The target was the plasmid replication DNA-binding protein of a Pseudomonadales bacterium.

Target sequence: MQIAIKEVKEQWSISRSTIYKHIKNGKISRLDNGLFDVSEVIRVYGEPSKNTQIDIKETRIYDQEKNILLQKIAFLETQLSQAEKREEWLKGQVEKAQETIKLLEHKEQKTVTNKGLIRRLINSLK

Starting binder sequence: QIIILLFALDRLREAAVRLLVALKERSDNDGGGSRDSDIDDLKIRAILIQIMLAIIRISYRFLQ

A model of the two together, with the target as the first chain:
């Protein structure tokens, strides 16, 4: 079975410069097609880091998913903050409008009071 | 009807805030449990924030 230098680096956790150094000093042989015989790689470097290779892939997937979720959360928090600010502004506008209505009702109290008294009399006769 | 709905939406928003606080406290105290638990916690945080945002947007339509 034959693998590329990228696979040797990833599965055995060995830098490219270290692998090239070992090729130069004859510790490991590169095939004519530029690949490595897996049996020779195992002989020189031992068993591949199965748990490390699995951990690296799982760590990449975990990091990618975590980063996507964190970006989504940051965006949602920004949207929530903006929506909360708009809601508070609207509540303030409603309060101001209600205060204005109360002031207008105060100015009209004499006229409205007379009409309210008549209405209470009508309701009392029921 | 609308007043009862707005009250219920506000109670739901408050419940979502309490869950977010509890989730953050659990994550901080646990110090990073399993990778699956961390991802699940982040998913739950996102869903809760989406629920809060939906509640505010629905309430906003009633305030207009």

All structures and changes in binding described here were computed, not measured.

## Variant 1

R35W/R45M/I49K changed three residues on the binder's second helix. Arg35 had hydrogen-bonded to the target's Thr59 and rested against Tyr62, Arg45 had met its Ile73 and formed a salt bridge with Glu77, and Ile49 had lain against its Leu76, Glu77 and Leu80.

The combination was predicted to be strongly affinity-reducing, so the starting design remained the incumbent. No reliable pose emerged. Losing two polar links while placing a charge among leucines could have been costly, but the three effects could not be separated.

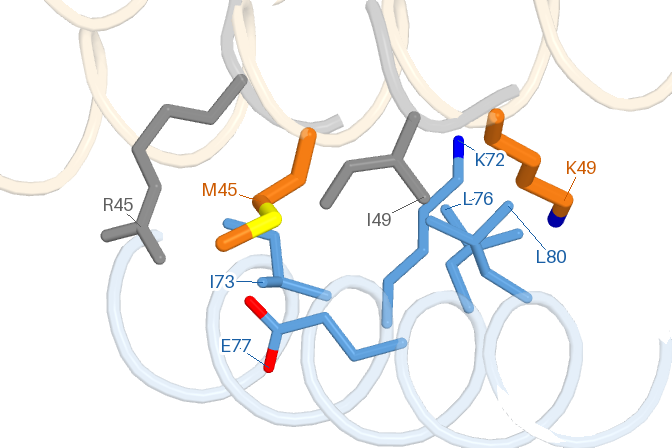
I49K and R45M near the target's Ile73, Leu76, Glu77 and Leu80, overlaid on the earlier pose, with old side chains gray, new ones orange and target residues blue. These views use one predicted model apiece and draw its polar contacts as dashes; some don't hold up in repeat predictions, and the text doesn't count them.

## Variant 2

In R13D/I39D/I56H, the first edit replaced an arginine on the first helix that paired with the target's Glu87. Ile39 had nestled among the target's Tyr62, Glu65, Lys66 and Leu69, and Ile56 had touched its Ala83.

Predicted binding was far weaker, and the complex could not be modelled with confidence. Asp13 would probably repel Glu87, and Asp39 would shed water to enter a site with little to compensate it.

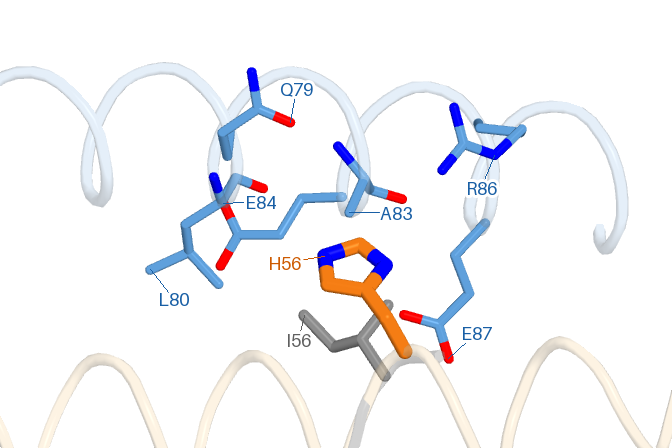
I56H near the target's Leu80, Ala83 and Glu87, overlaid on the earlier pose.

## Variant 3

L53I/L63M altered Leu53, which sat against the target's Gln79 and Leu80, and Leu63, which only grazed its Glu87.

The computed binding call was an improvement, and this variant became the incumbent. Ile53 kept both neighbours and added the target's Leu76, while Met63 reached its Leu90. Either edit may have helped by covering more hydrophobic surface.

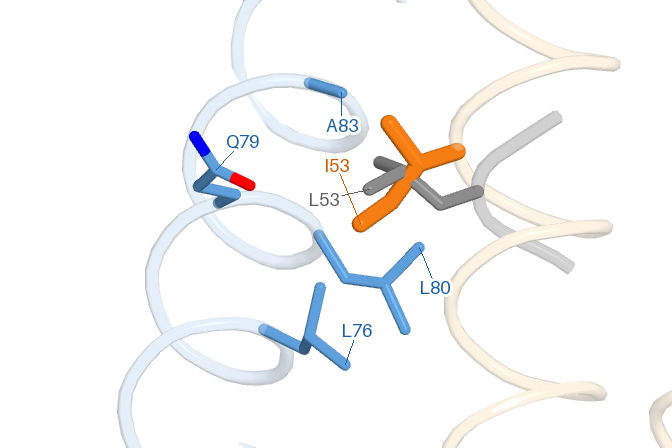
L53I with the target's Leu76, Gln79, Leu80 and Ala83.

## Variant 4

I49L/I58V exchanged Ile49, beside the target's Leu76, Glu77 and Leu80, for its isomer and shortened Ile58, which had no lasting target contact.

With these edits applied, predicted binding stayed about flat, and the incumbent stood. Leu49 gained the target's Ile73 but gave up Leu80, apparently an even trade. Val58 stayed clear of the target.

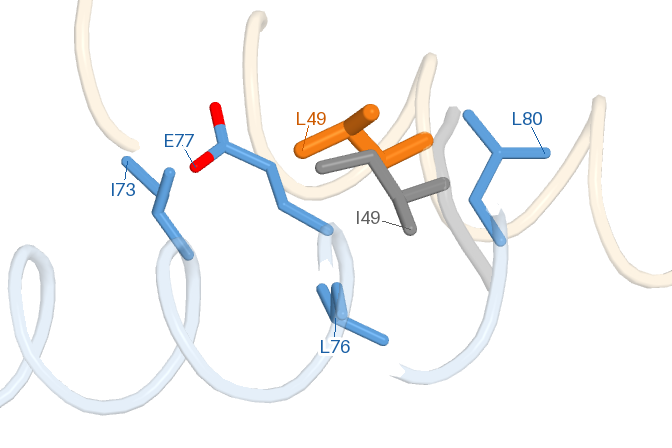
I49L with the target's Ile73, Leu76, Glu77 and Leu80.

## Variant 5

R13E/L42I reversed the charge of Arg13, the partner of the target's Glu87, and reshaped Leu42, which lay among its Lys66, Leu69, Leu70 and Ile73.

When the binder carried this pair, its expected affinity fell sharply, with no dependable pose. As in variant 2, an acid at position 13 would face another acid. Isoleucine, which branches closer to the backbone, may also have fitted the site of Leu42 poorly.

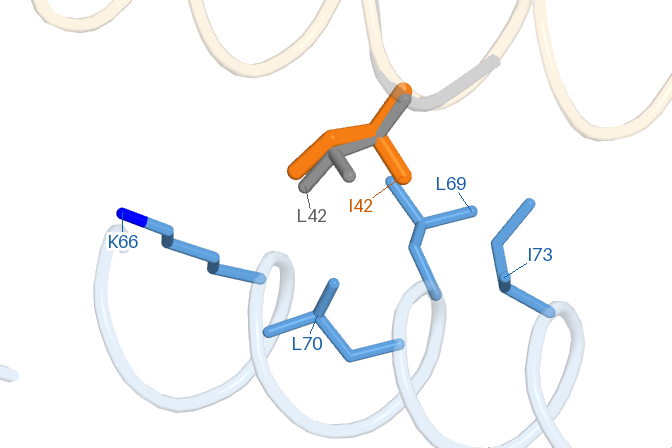
L42I with the target's Lys66, Leu69, Leu70 and Ile73.

## Variant 6

V17K/A46V replaced Val17, which made no steady contact, and Ala46, which just brushed the target's Ile73 and Leu76.

These edits were predicted to be affinity-enhancing and were carried forward. Val46 settled against the target's Lys72, Ile73 and Leu76, although the binder's Arg45 lost its salt bridge with Glu77. Valine plausibly filled space that alanine had left empty. Lys17 made no steady contact, but an indirect contribution could not be excluded.

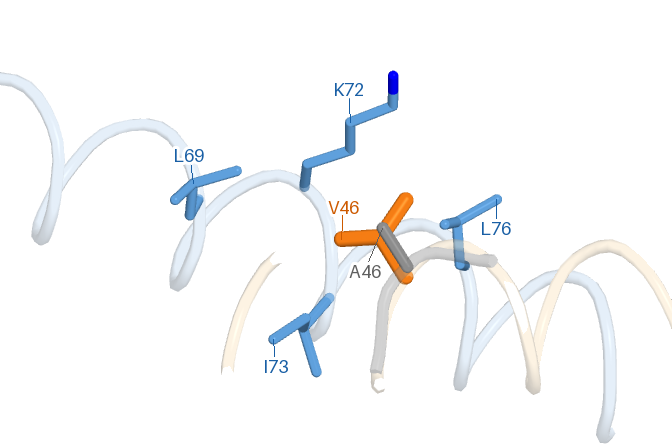
A46V with the target's Lys72, Ile73 and Leu76, the old binder overlaid on the new pose.

## Variant 7

K24M/R35H/S59A changed Arg35, with its hydrogen bond to the target's Thr59 and its contact with Tyr62. The binder's Lys24 and Ser59 had only skimmed the target's Glu77 and Glu87, respectively.

Modelled binding was much weaker, and the binder's placement became uncertain. Histidine lacks arginine's reach and is usually uncharged, so it may have failed to replace the bond to Thr59. The other edits also removed polar groups near target acids.

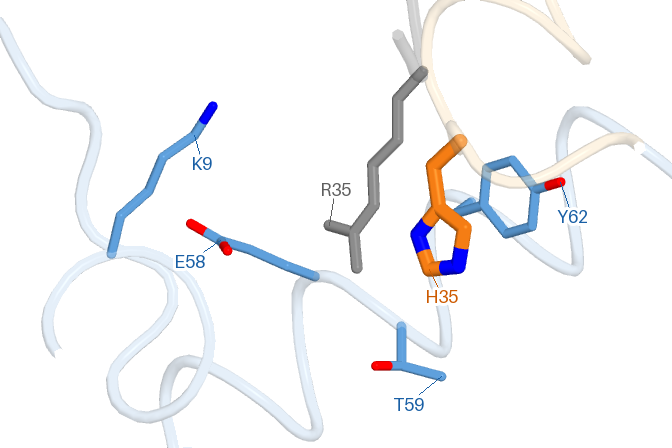
R35H with the target's Glu58, Thr59 and Tyr62.

## Variant 8

D30A/R35F paired an edit at Asp30, which had no regular target partner, with another substitution of Arg35, the residue holding the target's Thr59 and Tyr62.

The prediction was for weakened binding relative to the incumbent. Neither new residue kept a steady target contact, and the binder's Ile53 lost touch with the target's Gln79. Phenylalanine cannot supply arginine's hydrogen bond, which made R35F the likelier cause, though D30A was never tested separately.

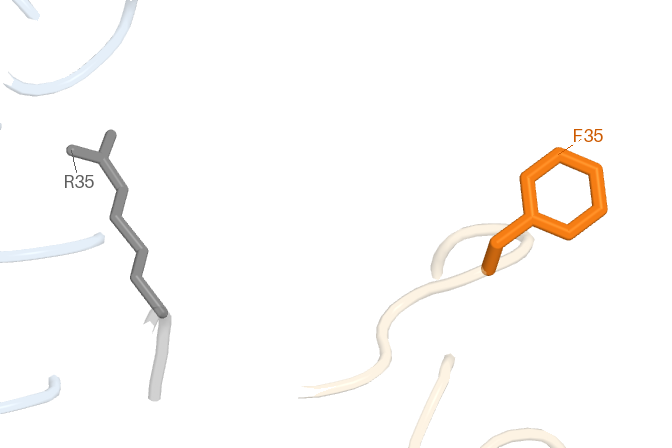
R35F, with the old binder overlaid on the new pose and no target residue near enough to draw.

## Variant 9

L42S/Q50M replaced Leu42, surrounded by the target's Lys66, Leu69, Leu70 and Ile73, and Gln50, which leaned on its Leu76.

Applying both sent predicted binding far down and left no trustworthy pose. A small, polar serine would probably leave that largely hydrophobic patch uncovered. Together with variant 5, this suggested a need for leucine's size and shape, although each variant carried another edit.

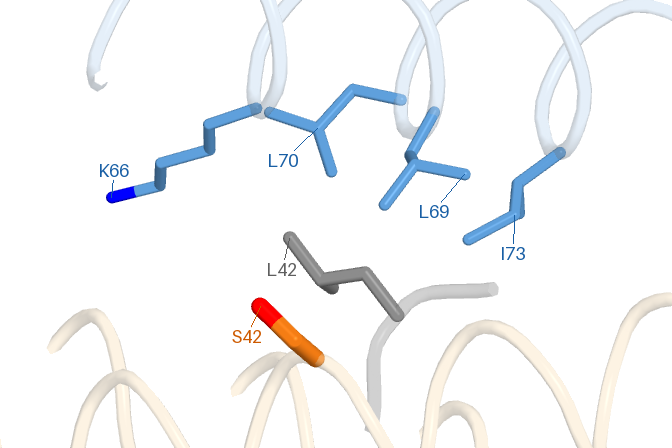
L42S with the target's Lys66, Leu69, Leu70 and Ile73.

## Variant 10

R35Y/I56F/M63F introduced aromatic rings at three places. Arg35 had engaged the target's Thr59 and Tyr62, Ile56 had met its Ala83, and Met63 lay lightly against its Glu87 and Leu90 in this incumbent.

The binder's expected affinity dropped steeply, and no convincing complex was found. Besides the loss of Arg35, crowding was a possible cause: both rings tried at position 56, histidine and phenylalanine, came in variants that fared badly.

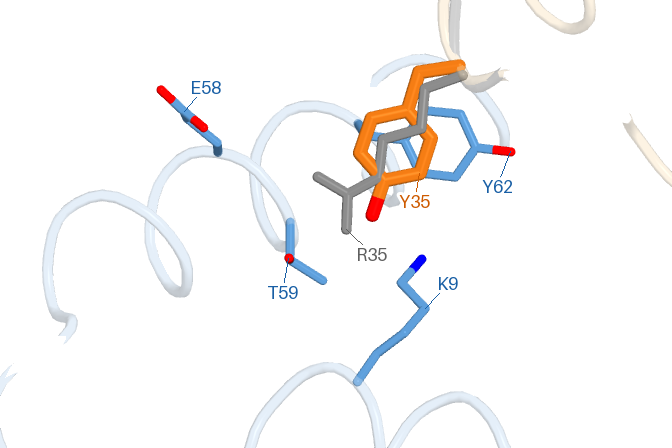
R35Y near the target's Glu58, Thr59 and Tyr62, overlaid on the earlier pose.

## Variant 11

D38E/I49F lengthened Asp38, hydrogen-bonded to the target's Tyr62, and enlarged Ile49, next to its Leu76, Glu77 and Leu80.

The pair was predicted to be roughly affinity-neutral and was not kept. Glu38 preserved the hydrogen bond, pressed against the target's Tyr62 and Lys66, and formed a salt bridge with the latter. Phe49 added the target's Ile73, and the binder's Tyr60 bonded to the backbone of Glu87. The contacts did not explain why these additions brought no clear gain.

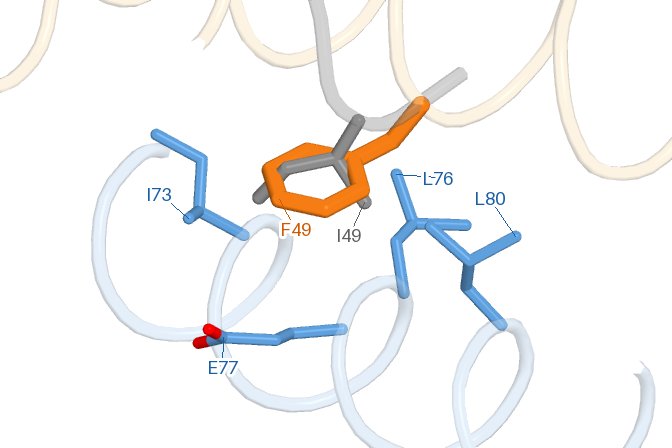
I49F with the target's Ile73, Leu76, Glu77 and Leu80.

## Variant 12

Y60S, a single edit, removed a ring that had rested on the target's Arg86 and Leu90.

Predicted binding was stronger, making this the new incumbent. Ser60 scarcely reached the target's Glu87 and Leu90, but the binder's Ile56 now met Glu87. The gain belonged to this edit alone, perhaps because removing a bulky side chain let the neighbouring helix surface seat better.

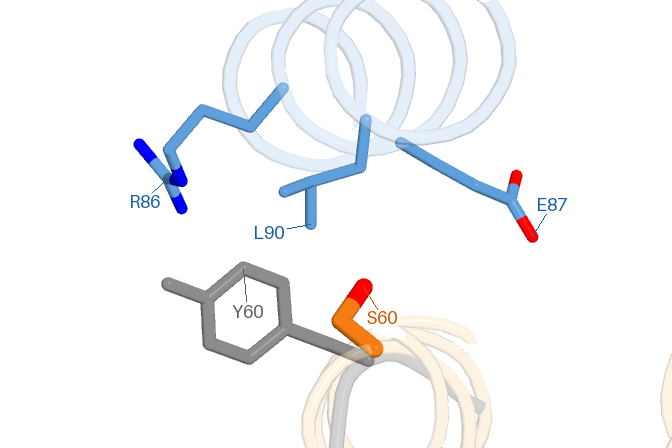
Y60S with the target's Arg86, Glu87 and Leu90.

## Variant 13

R35F/S60R/M63V replaced Arg35 at the target's Thr59 and Tyr62, Ser60 at the fringe of its Glu87 and Leu90, and Met63, now lying against its Leu90 and Lys91.

The computed call was greatly weakened binding. Phe35 touched the target's Tyr62 but lacked the hydrogen bond, Arg60 brought positive charge close to its Arg86, and Val63 made no lasting contact. The binder's Ile56 also lost Glu87. Repulsion and lost reach probably acted together.

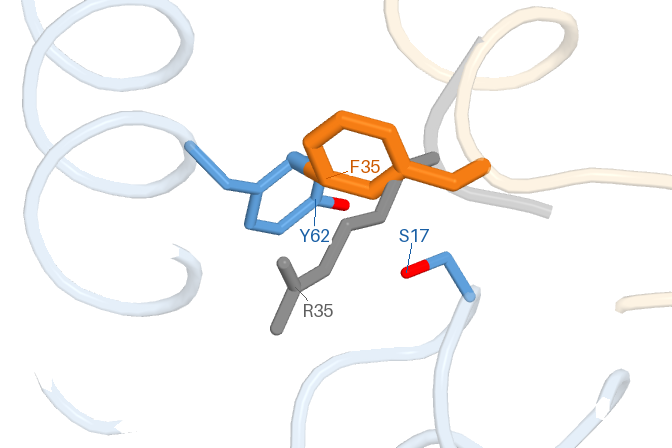
R35F with the target's Ser17 and Tyr62, the old binder overlaid on the new pose.

## Variant 14

V46I/Q50E/M52K changed the middle of the second helix, where Val46 met the target's Lys72, Ile73 and Leu76, Gln50 its Leu76, and Met52 its Leu80.

With these edits, predicted binding went down. Yet the contacts persisted, Ile46 added the target's Leu69, and the binder's Arg45 regained its salt bridge with Glu77. One possible explanation was that Glu50 and Lys52 placed charges against leucines, where partial burial is costly. Ile46 may also have been too large.

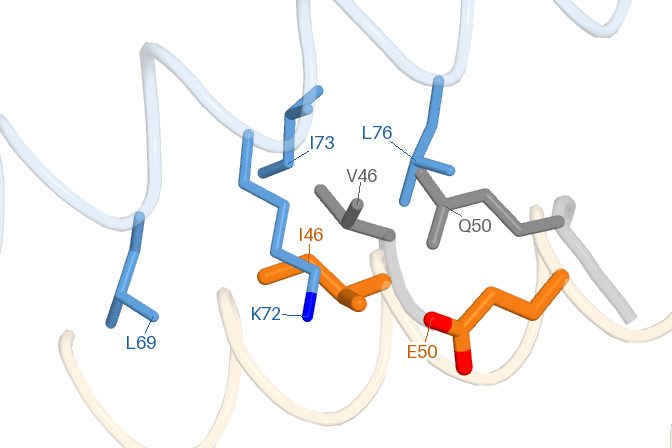
V46I and Q50E with the target's Leu69, Lys72, Ile73 and Leu76, the old binder overlaid on the new pose.

## Variant 15

I49L/I56T/F62M replaced Ile49, then touching the target's Leu76 and Leu80, and Ile56, touching its Ala83 and Glu87. The binder's Phe62 had no steady target contact.

Expected affinity rose, and all three edits entered the incumbent. Leu49 met the target's Ile73, Leu76 and Glu77, Thr56 added its Glu84, and Met62 remained uninvolved. The binder's Ser59 gained a hydrogen bond to Glu87, and its Gln64 reached Leu90. Since I49L had been in a neutral variant earlier, a small polar threonine beside two glutamates was an attractive explanation, though not an isolated one.

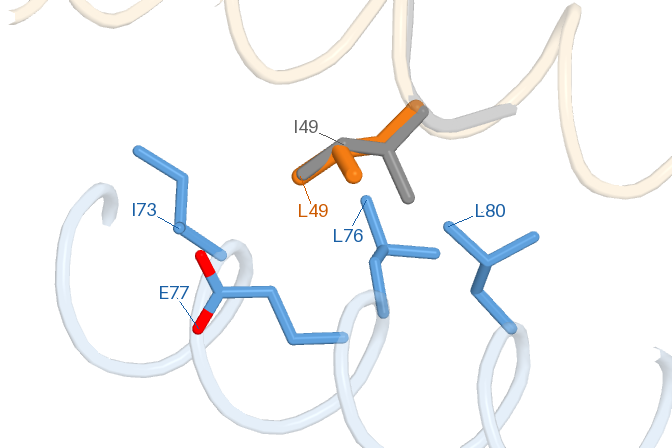
I49L with the target's Ile73, Leu76, Glu77 and Leu80.

## Variant 16

I51V trimmed an isoleucine that had no consistent contact with the target.

The edit was predicted to be essentially affinity-neutral, and the incumbent was retained. Val51 likewise stayed off the interface. The binder's Arg57 lost a hydrogen bond to the target's Gln79, apparently at little cost.

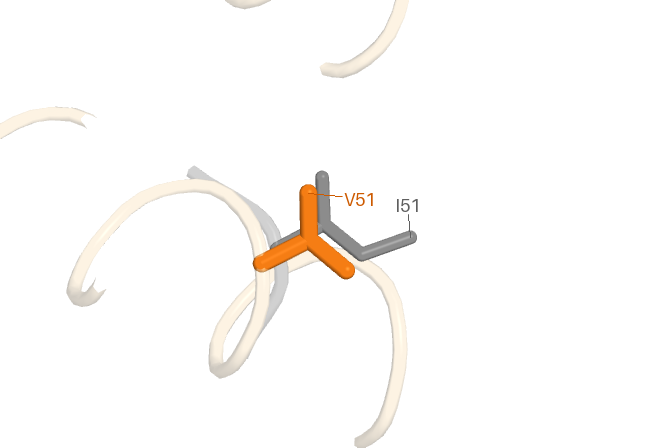
I51V, with no target residue near enough to draw.

## What the predictions favored

The best design was variant 15, predicted to bind far better than the start. It carried V17K/A46V/I49L/L53I/I56T/Y60S/F62M/L63M, and its interface was modelled with confidence.

Final binder sequence: QIIILLFALDRLREAAKRLLVALKERSDNDGGGSRDSDIDDLKIRVILLQIMIAITRISSRMMQ

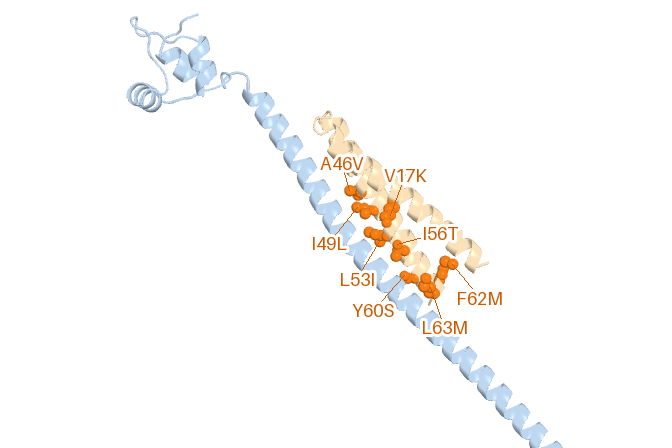
The whole final complex, with the target pale blue, the binder pale orange and side chains that differ from the start as orange spheres.

The predictions favored a hydrophobic stripe of binder residues, Ile39, Leu42, Val46, Leu49, Met52 and Ile53, along the target's helix from Tyr62 to Leu80. Position 49 accepted several hydrophobic shapes, whereas both replacements of Leu42 came in much poorer variants.

Polar links flanked this stripe. At one end, the binder's Arg35 bonded to the target's Thr59, Asp38 to Tyr62 and Lys43 to Glu65. At the other, its Arg13 and Ser59 engaged the target's Glu87. Small polar residues were favored at binder positions 56 and 60, with a long, flexible methionine at 63 reaching the target's Leu90, Lys91 and Val94.

The predictions argued against acids at binder position 13, rings at 35 or 56, bulk or positive charge at 60, and new charges along the stripe. Most of these preferences were inferred from combined edits, and only Y60S showed a predicted gain on its own.